How can a small helical protein grip a surface that is partly oily and partly polar? The target, the nascent polypeptide-associated complex protein from the TACK group of archaea, poses this problem. It offers a helix bearing L9, M12, I13 and M16, beside strands where nonpolar side chains mingle with Q23, N45 and Q58. A binder must cover the hydrocarbon without stranding polar groups that water would otherwise satisfy.

That description uses the numbering of the sequences below. All structures here are computer models of the complex, and every binding outcome is a prediction drawn from them.

Target sequence: MKKISSRELRRMIKKMGIESMEQLDIEYVEFHYKDGRITRIVNPNVSKIVVAGNTTYQIVGEEEDIEKEEVKEFPEEDIKLVMEQANVDREIAIKALELTNGDIAEAILALKEGGLSGK

Starting minibinder, 87 residues: SLSEEERKEKREKIKSILKELVKEMRKSGEFKEIVEKMNDEFIEKIADAIMNKDPLEYVKAIKKVIKDEDGRDLLLSVVNALFVLFN

The two are predicted to dock like this:
Amino acid sequence: MKKISSRELRRMIKKMGIESMEQLDIEYVEFHYKDGRITRIVNPNVSKIVVAGNTTYQIVGEEEDIEKEEVKEFPEEDIKLVMEQANVDREIAIKALELTNGDIAEAILALKEGGLSGK
Amino acid sequence: SLSEEERKEKREKIKSILKELVKEMRKSGEFKEIVEKMNDEFIEKIADAIMNKDPLEYVKAIKKVIKDEDGRDLLLSVVNALFVLFN
């Protein structure tokens, strides 16, 4: 918060119950929900406000749903196919699918030729 | 929910606080743009936005009207704090 030189103005702000306040210069805020959904507010107005000894943040802006990096979450069917065809464990199959952007055939081929661990 | 009278009292208290803030700014000589631009109509608009739980409306309005970064940040901080206090 910019320094306020007037004693009367500072006293008035404290009389309103505001112990401190600060604008935060934030590029964006992301909310990562427990169900995996992600939302984002770009260029938000963010205030850090202390009232009655409690720190609160007020975030004001337009919230948008963003694509989770869901391209990295593959159908269980696809994961299982890579595991079976390349004789690898789940973790390795997922990594191969990530590297090939979900292409099952390429993932299997990379595992067989690339020498990735068979675990 | 609030009764009609309770809404009126809440709205008038918000307006009173904003008017007092501007009065103190005028006395101190600080934040002259706020003093110049925060007329009754603009104060009503901010109070209405708080009462309607529409903080995006007052954020947009303040950014459009108050050009000085320091004054704008102060006013946004105060109005955001009022939103928290009254909602």

Every mutation is in the binder. Each mutant is made from, and compared with, the current lead, which at first is the starting design.

What does P55L do in binder helix 4? Computed binding goes down. The proline rests against target V60, whereas leucine only grazes target Q58. Binder V59 and N80 also lose their contacts with target N45, and binder K60 its salt bridge to target E62. Replacing the rigid ring may shift how this helix sits.

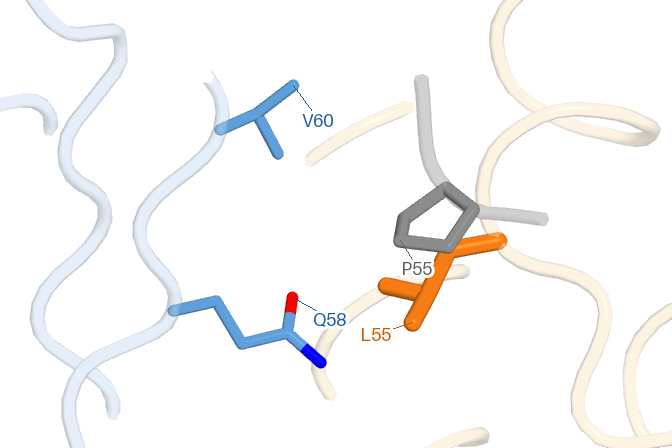
P55L beside target Q58 and V60, with the old side chain in gray, the new one in orange and target residues in blue. These views use one predicted model apiece and draw its polar contacts as dashes; the text follows the consensus of the predictions, so the two can differ.

How does L76N fare in helix 5? The prediction is essentially unchanged, and the current lead stays. Asparagine meets target N45 just as leucine does, although binder S77 loses its hydrogen bond to target Q23. This contact with a polar neighbor apparently does not require a hydrocarbon side chain.

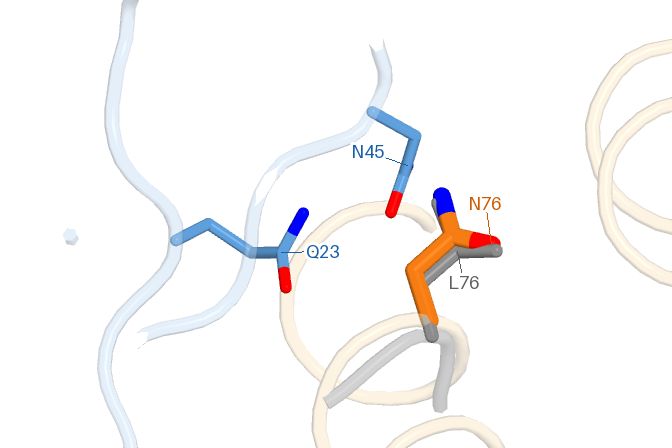
L76N with target Q23 and N45.

What happens with V78F, also in helix 5? The modelled interface improves. Valine reaches only target M21, while phenylalanine extends to target I13 and M16 as well. Flexible methionines mold well around an aromatic ring, which probably fills space that valine leaves empty. Binder S77 trades its hydrogen bond to target Q23 for simple contact. V78F is carried forward.

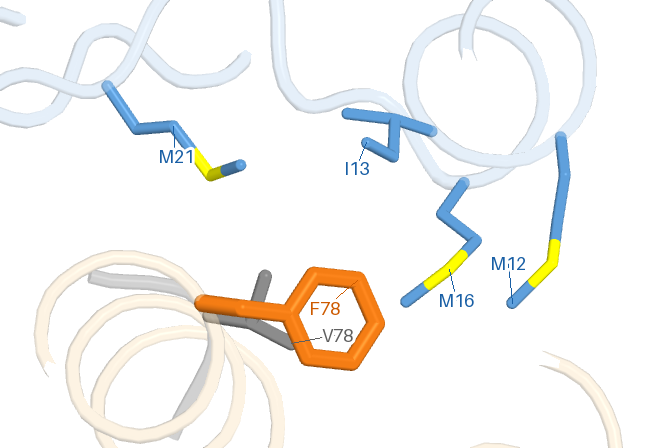
V78F with target M12, I13, M16 and M21.

What follows from D73T, earlier in the same helix? Predicted affinity falls sharply. Threonine keeps aspartate's contact with target Q23 and adds target M1, while binder L76 slips away from target N45. These small changes hardly explain the drop. The lost negative charge, or a β-branched residue less suited to a helix, may be responsible.

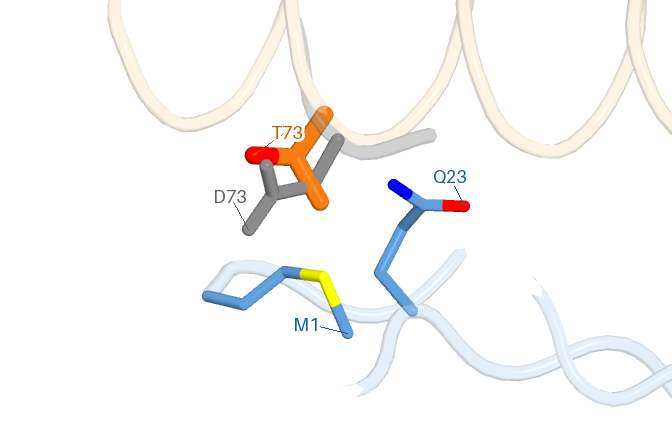
D73T with target M1 and Q23.

How does F31R+A81E+L85H compare? It comes out far behind in the prediction, with no reliable placement on the target. In the current lead, the binder's loop residue F31 only brushes target K3, but A81 lies against target I18 and I49, and L85 against target M16, I18 and V51. Charged or polar groups plausibly clash with that oily patch, though no single mutation can be blamed.

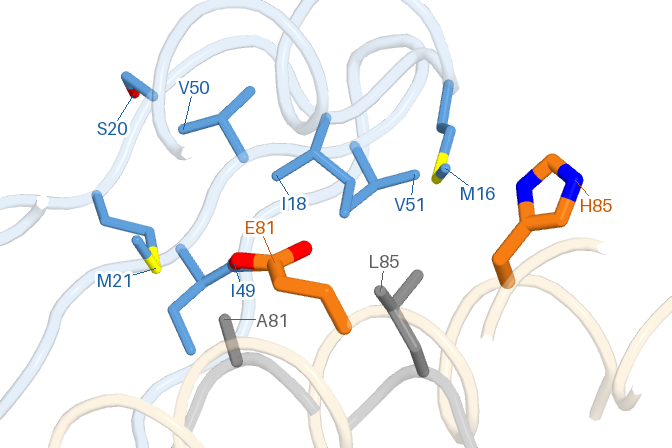
A81E and L85H with target M16, I18, S20, M21, I49, V50 and V51.

What is the effect of adding a hydroxyl through F78Y? The mutant underperforms in silico. Tyrosine retains target I13, M16 and M21 and also reaches target M12, but its hydroxyl probably pays for leaving water in such nonpolar surroundings. Elsewhere, binder V84 gains contact with target T56, while binder D70 loses a salt bridge to target K3 and binder L76 leaves target N45.

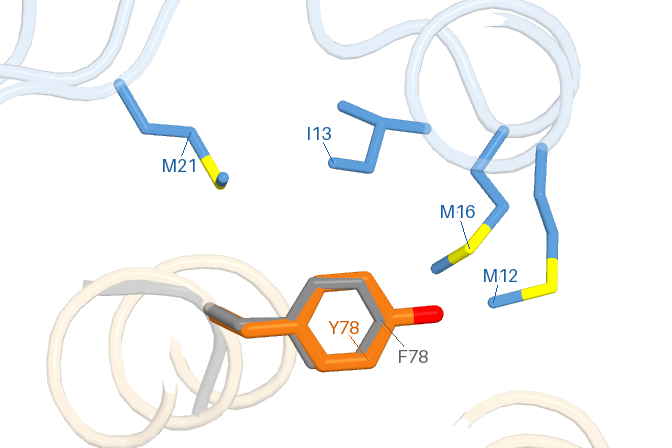
F78Y with target M12, I13, M16 and M21.

Where does A81L, in helix 5, leave the design? Computed binding goes down steeply, and the model cannot settle on a bound arrangement. Alanine's methyl group nestles against target I18 and I49. Leucine is nonpolar too, so the likely problem is size: the helix seems to lie too close to the target for a bulkier group.

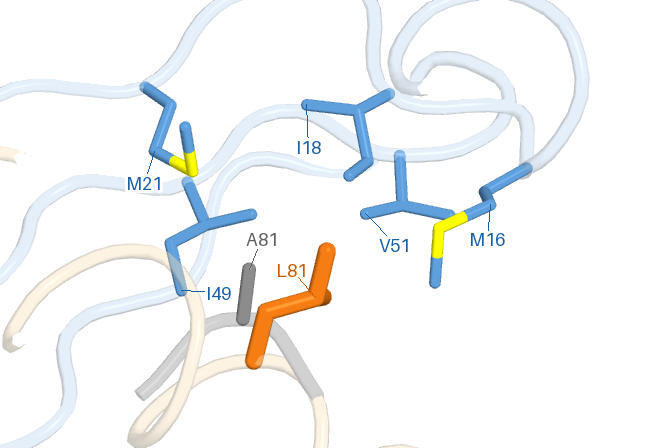
A81L with target M16, I18, M21, I49 and V51.

What does L21F do in helix 1? Predicted affinity rises. In the current lead, leucine only skims target L9 and M12, whereas phenylalanine makes firm contact with L9. The larger ring probably closes a gap between nonpolar surfaces, outweighing the loss of binder L76's contact with target N45. L21F joins V78F in the current lead.

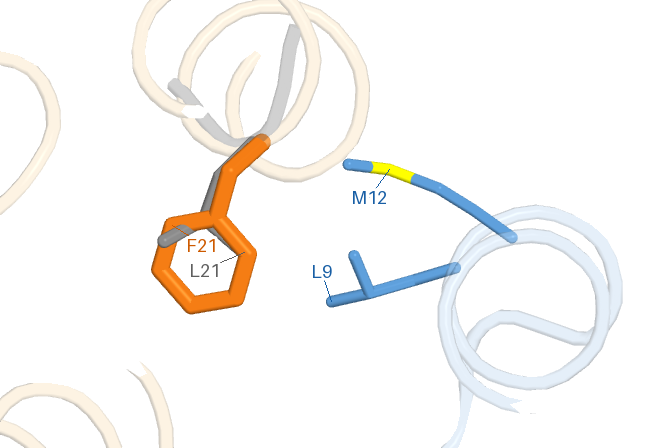
L21F with target L9 and M12.

How does V65A, in helix 4, turn out? Computed binding holds level, so the mutation is not kept. Neither valine nor alanine touches the target consistently. Binder L76 regains target N45 with no evident benefit, suggesting that this contact matters little.

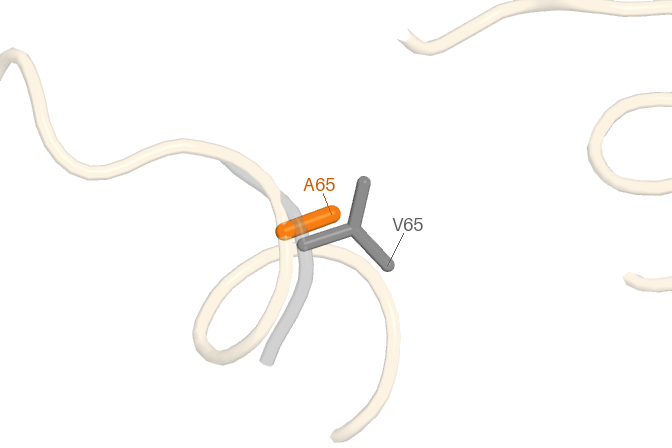
V65A, with no target residue near enough to be drawn.

What comes of S28P, at the end of helix 1? The modelled interface deteriorates. Serine lightly touches target S6, and proline makes no lasting contact. Binder M25 loses target L9, and binder E30 loses its close fit and backbone hydrogen bond with target S5. Proline restricts the backbone and lacks an amide hydrogen, so it may distort the turn into the following loop.

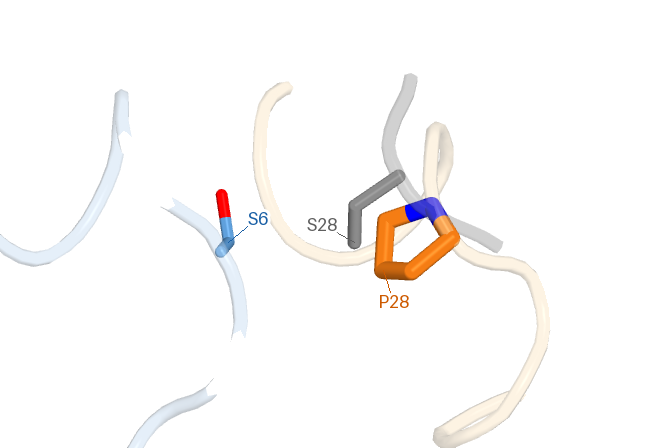
S28P with target S6.

What about E20K+E30N+L85N? This mutant underperforms badly in silico and has no dependable docked structure. In the current lead, binder E20 leans on target M12, binder E30 hydrogen-bonds to target S5 and S6, and binder L85 covers target M16, I18 and V51. The mutations reverse one charge, remove another and make a nonpolar contact polar, and any of these could contribute.

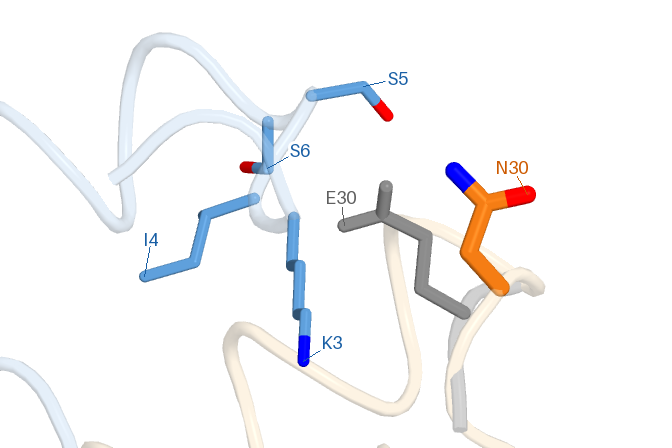
E30N, with the mutant laid onto the earlier design's pose, beside target K3, I4, S5 and S6.

How does the design respond to F21Y? Predicted affinity falls a long way. Tyrosine still contacts target L9, and binder F31 and D70 even gain contact with target K2, so the contacts do not account for the result. As at binder position 78, burying a hydroxyl among nonpolar groups is a plausible cost.

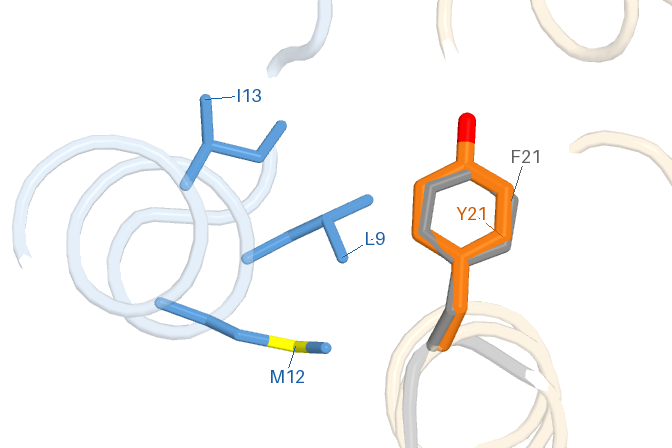
F21Y with target L9, M12 and I13.

What does F31D+V59Y+D73T produce? Computed binding goes down drastically, and no trustworthy complex emerges. Beforehand, binder F31 glances off target K3, binder V59 sits against target N45 and V60, and binder D73 meets target Q23. D73T is costly alone in the earlier prediction and may suffice here, leaving the effects of the other two mutations unknown.

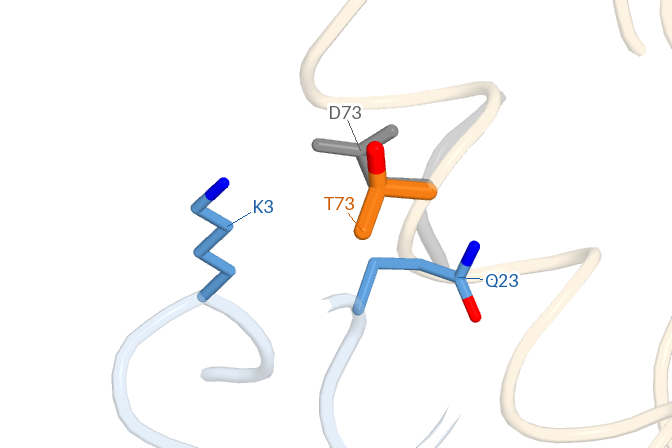
D73T, with the mutant laid onto the earlier design's pose, beside target K3 and Q23.

How does E24I+N80A+N87H fare? It comes out ahead in the prediction. In helix 1, glutamate touches only target L9, while isoleucine spans target E8, L9 and M12 and removes a negative charge near E8. In helix 5, alanine gives up asparagine's hydrogen bonds to target N45, S47 and Q58 and settles against target I49. The binder's terminal residue 87 has no persistent contact in either form.

Elsewhere, binder K27 gains a salt bridge to target E8, binder L74 reaches target L9 and binder F78 reaches target M12, while binder E30 loses its hydrogen bonds to the target backbone. Better nonpolar coverage may outweigh the lost hydrogen bonds, but the credit cannot be divided. All three mutations are carried forward.

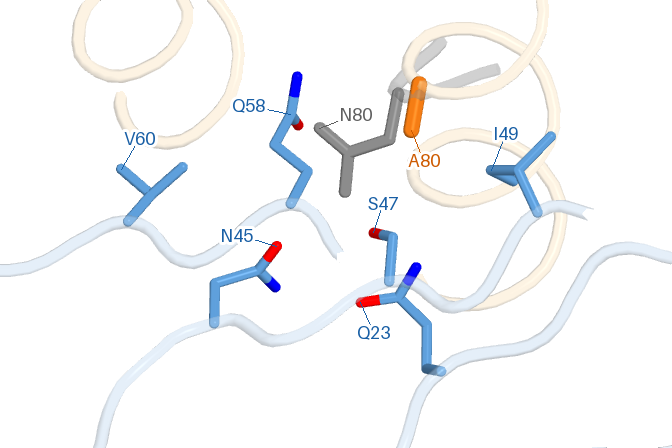
N80A with target Q23, N45, S47, I49, Q58 and V60.

What happens when helix 5 carries D70R+L76Y+F83Y? The modelled interface deteriorates. Arginine at 70 abandons aspartate's salt bridge to target K2. Tyrosine at 76 adds target N45 to leucine's contact with target Q23, and either ring at 83 only grazes target Q58. Binder F78 also loses target M16. Putting a positive charge near a lysine is a likely cause, though it is not tested alone.

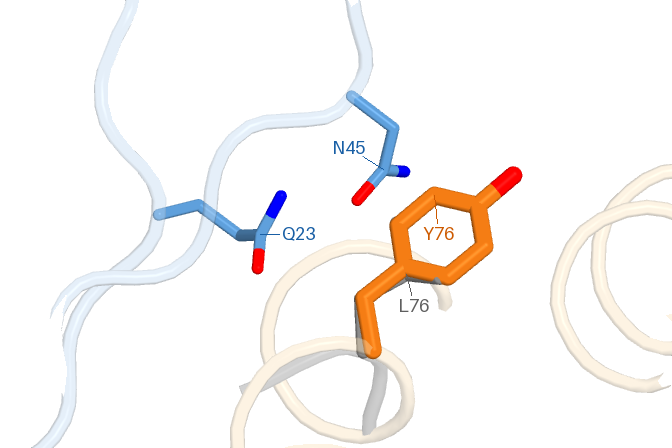
L76Y with target Q23 and N45.

What does the extra methyl group of S77T do? The mutant comes out behind in the prediction. Both residues touch target M21 and E22 and hydrogen-bond to the side chain of target Q23, but only serine also bonds to its backbone. Binder L76 loses Q23 as well. The methyl probably hinders the hydroxyl from taking its best orientation.

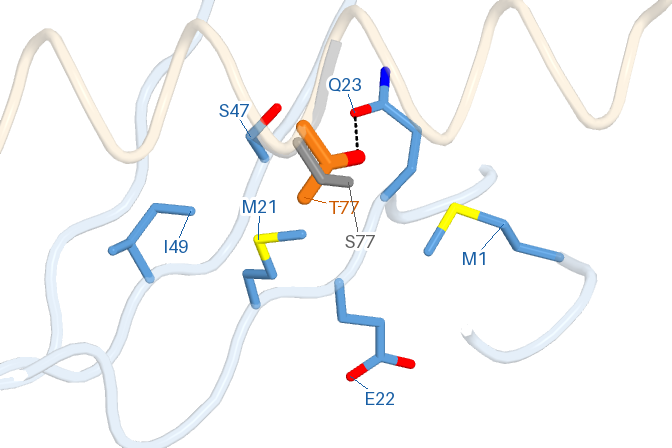
S77T with target M1, M21, E22, Q23, S47 and I49.

How does R11K, in helix 1, compare? Predicted affinity stays about where it is, and the current lead is retained. The positive charge is conserved, and neither side chain has a steady partner on the target.

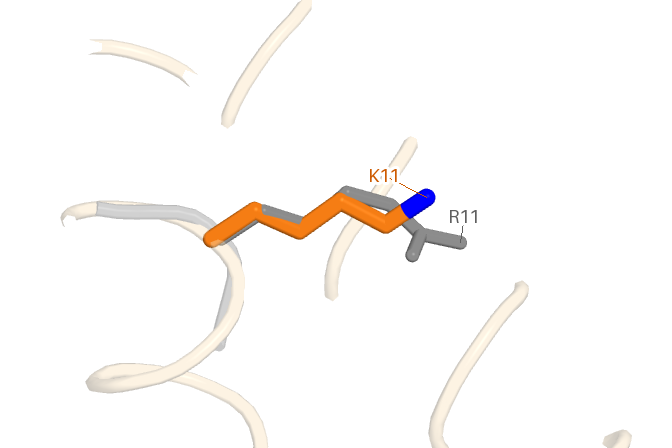
R11K, with no target residue close enough to be drawn.

What results from F83S, in helix 5? The mutant performs on a par with the current lead in silico and is not adopted. Phenylalanine and serine each make only marginal contact with target Q58, so the ring seems to contribute little here.

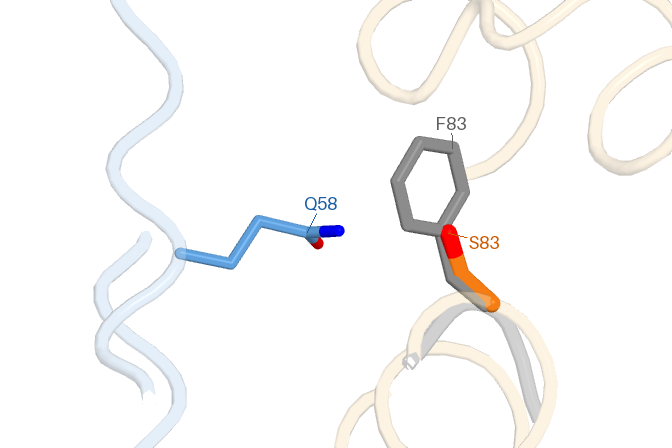
F83S with target Q58.

The best design overall carries L21F+E24I+V78F+N80A+N87H. Its predicted binding is far better than that of the starting design, and its interface is modelled with confidence.

Final sequence: SLSEEERKEKREKIKSILKEFVKIMRKSGEFKEIVEKMNDEFIEKIADAIMNKDPLEYVKAIKKVIKDEDGRDLLLSFVAALFVLFH

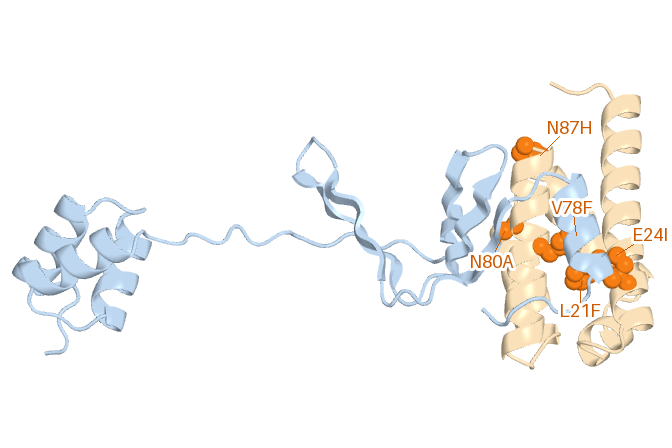
The whole final complex, with the target in pale blue, the binder in pale orange and the side chains that differ from the start as orange spheres.

What, then, does this target want? The predictions favor nonpolar side chains sized to the available space. Phenylalanine suits binder position 21, against target L9, and position 78, among target M12, I13, M16 and M21. Binder position 81 is best left as alanine beside target I18 and I49, with binder L85 covering target M16, I18 and V51. Binder I24 and A80 extend this nonpolar surface, although they are supported only as part of a combined mutant.

Around that core, the models favor serine at binder position 77 for its hydrogen bonds to target Q23, aspartate at 73, and probably aspartate at 70, opposite target K2. They also favor keeping binder P55 against target V60. Binder positions 11, 65, 76 and 83 tolerate the single substitutions tried. The predictions argue against tyrosine at binder positions 21 and 78, bulk at 81, threonine at 73 or 77, proline at 28 and, less certainly, polar groups at 81 and 85.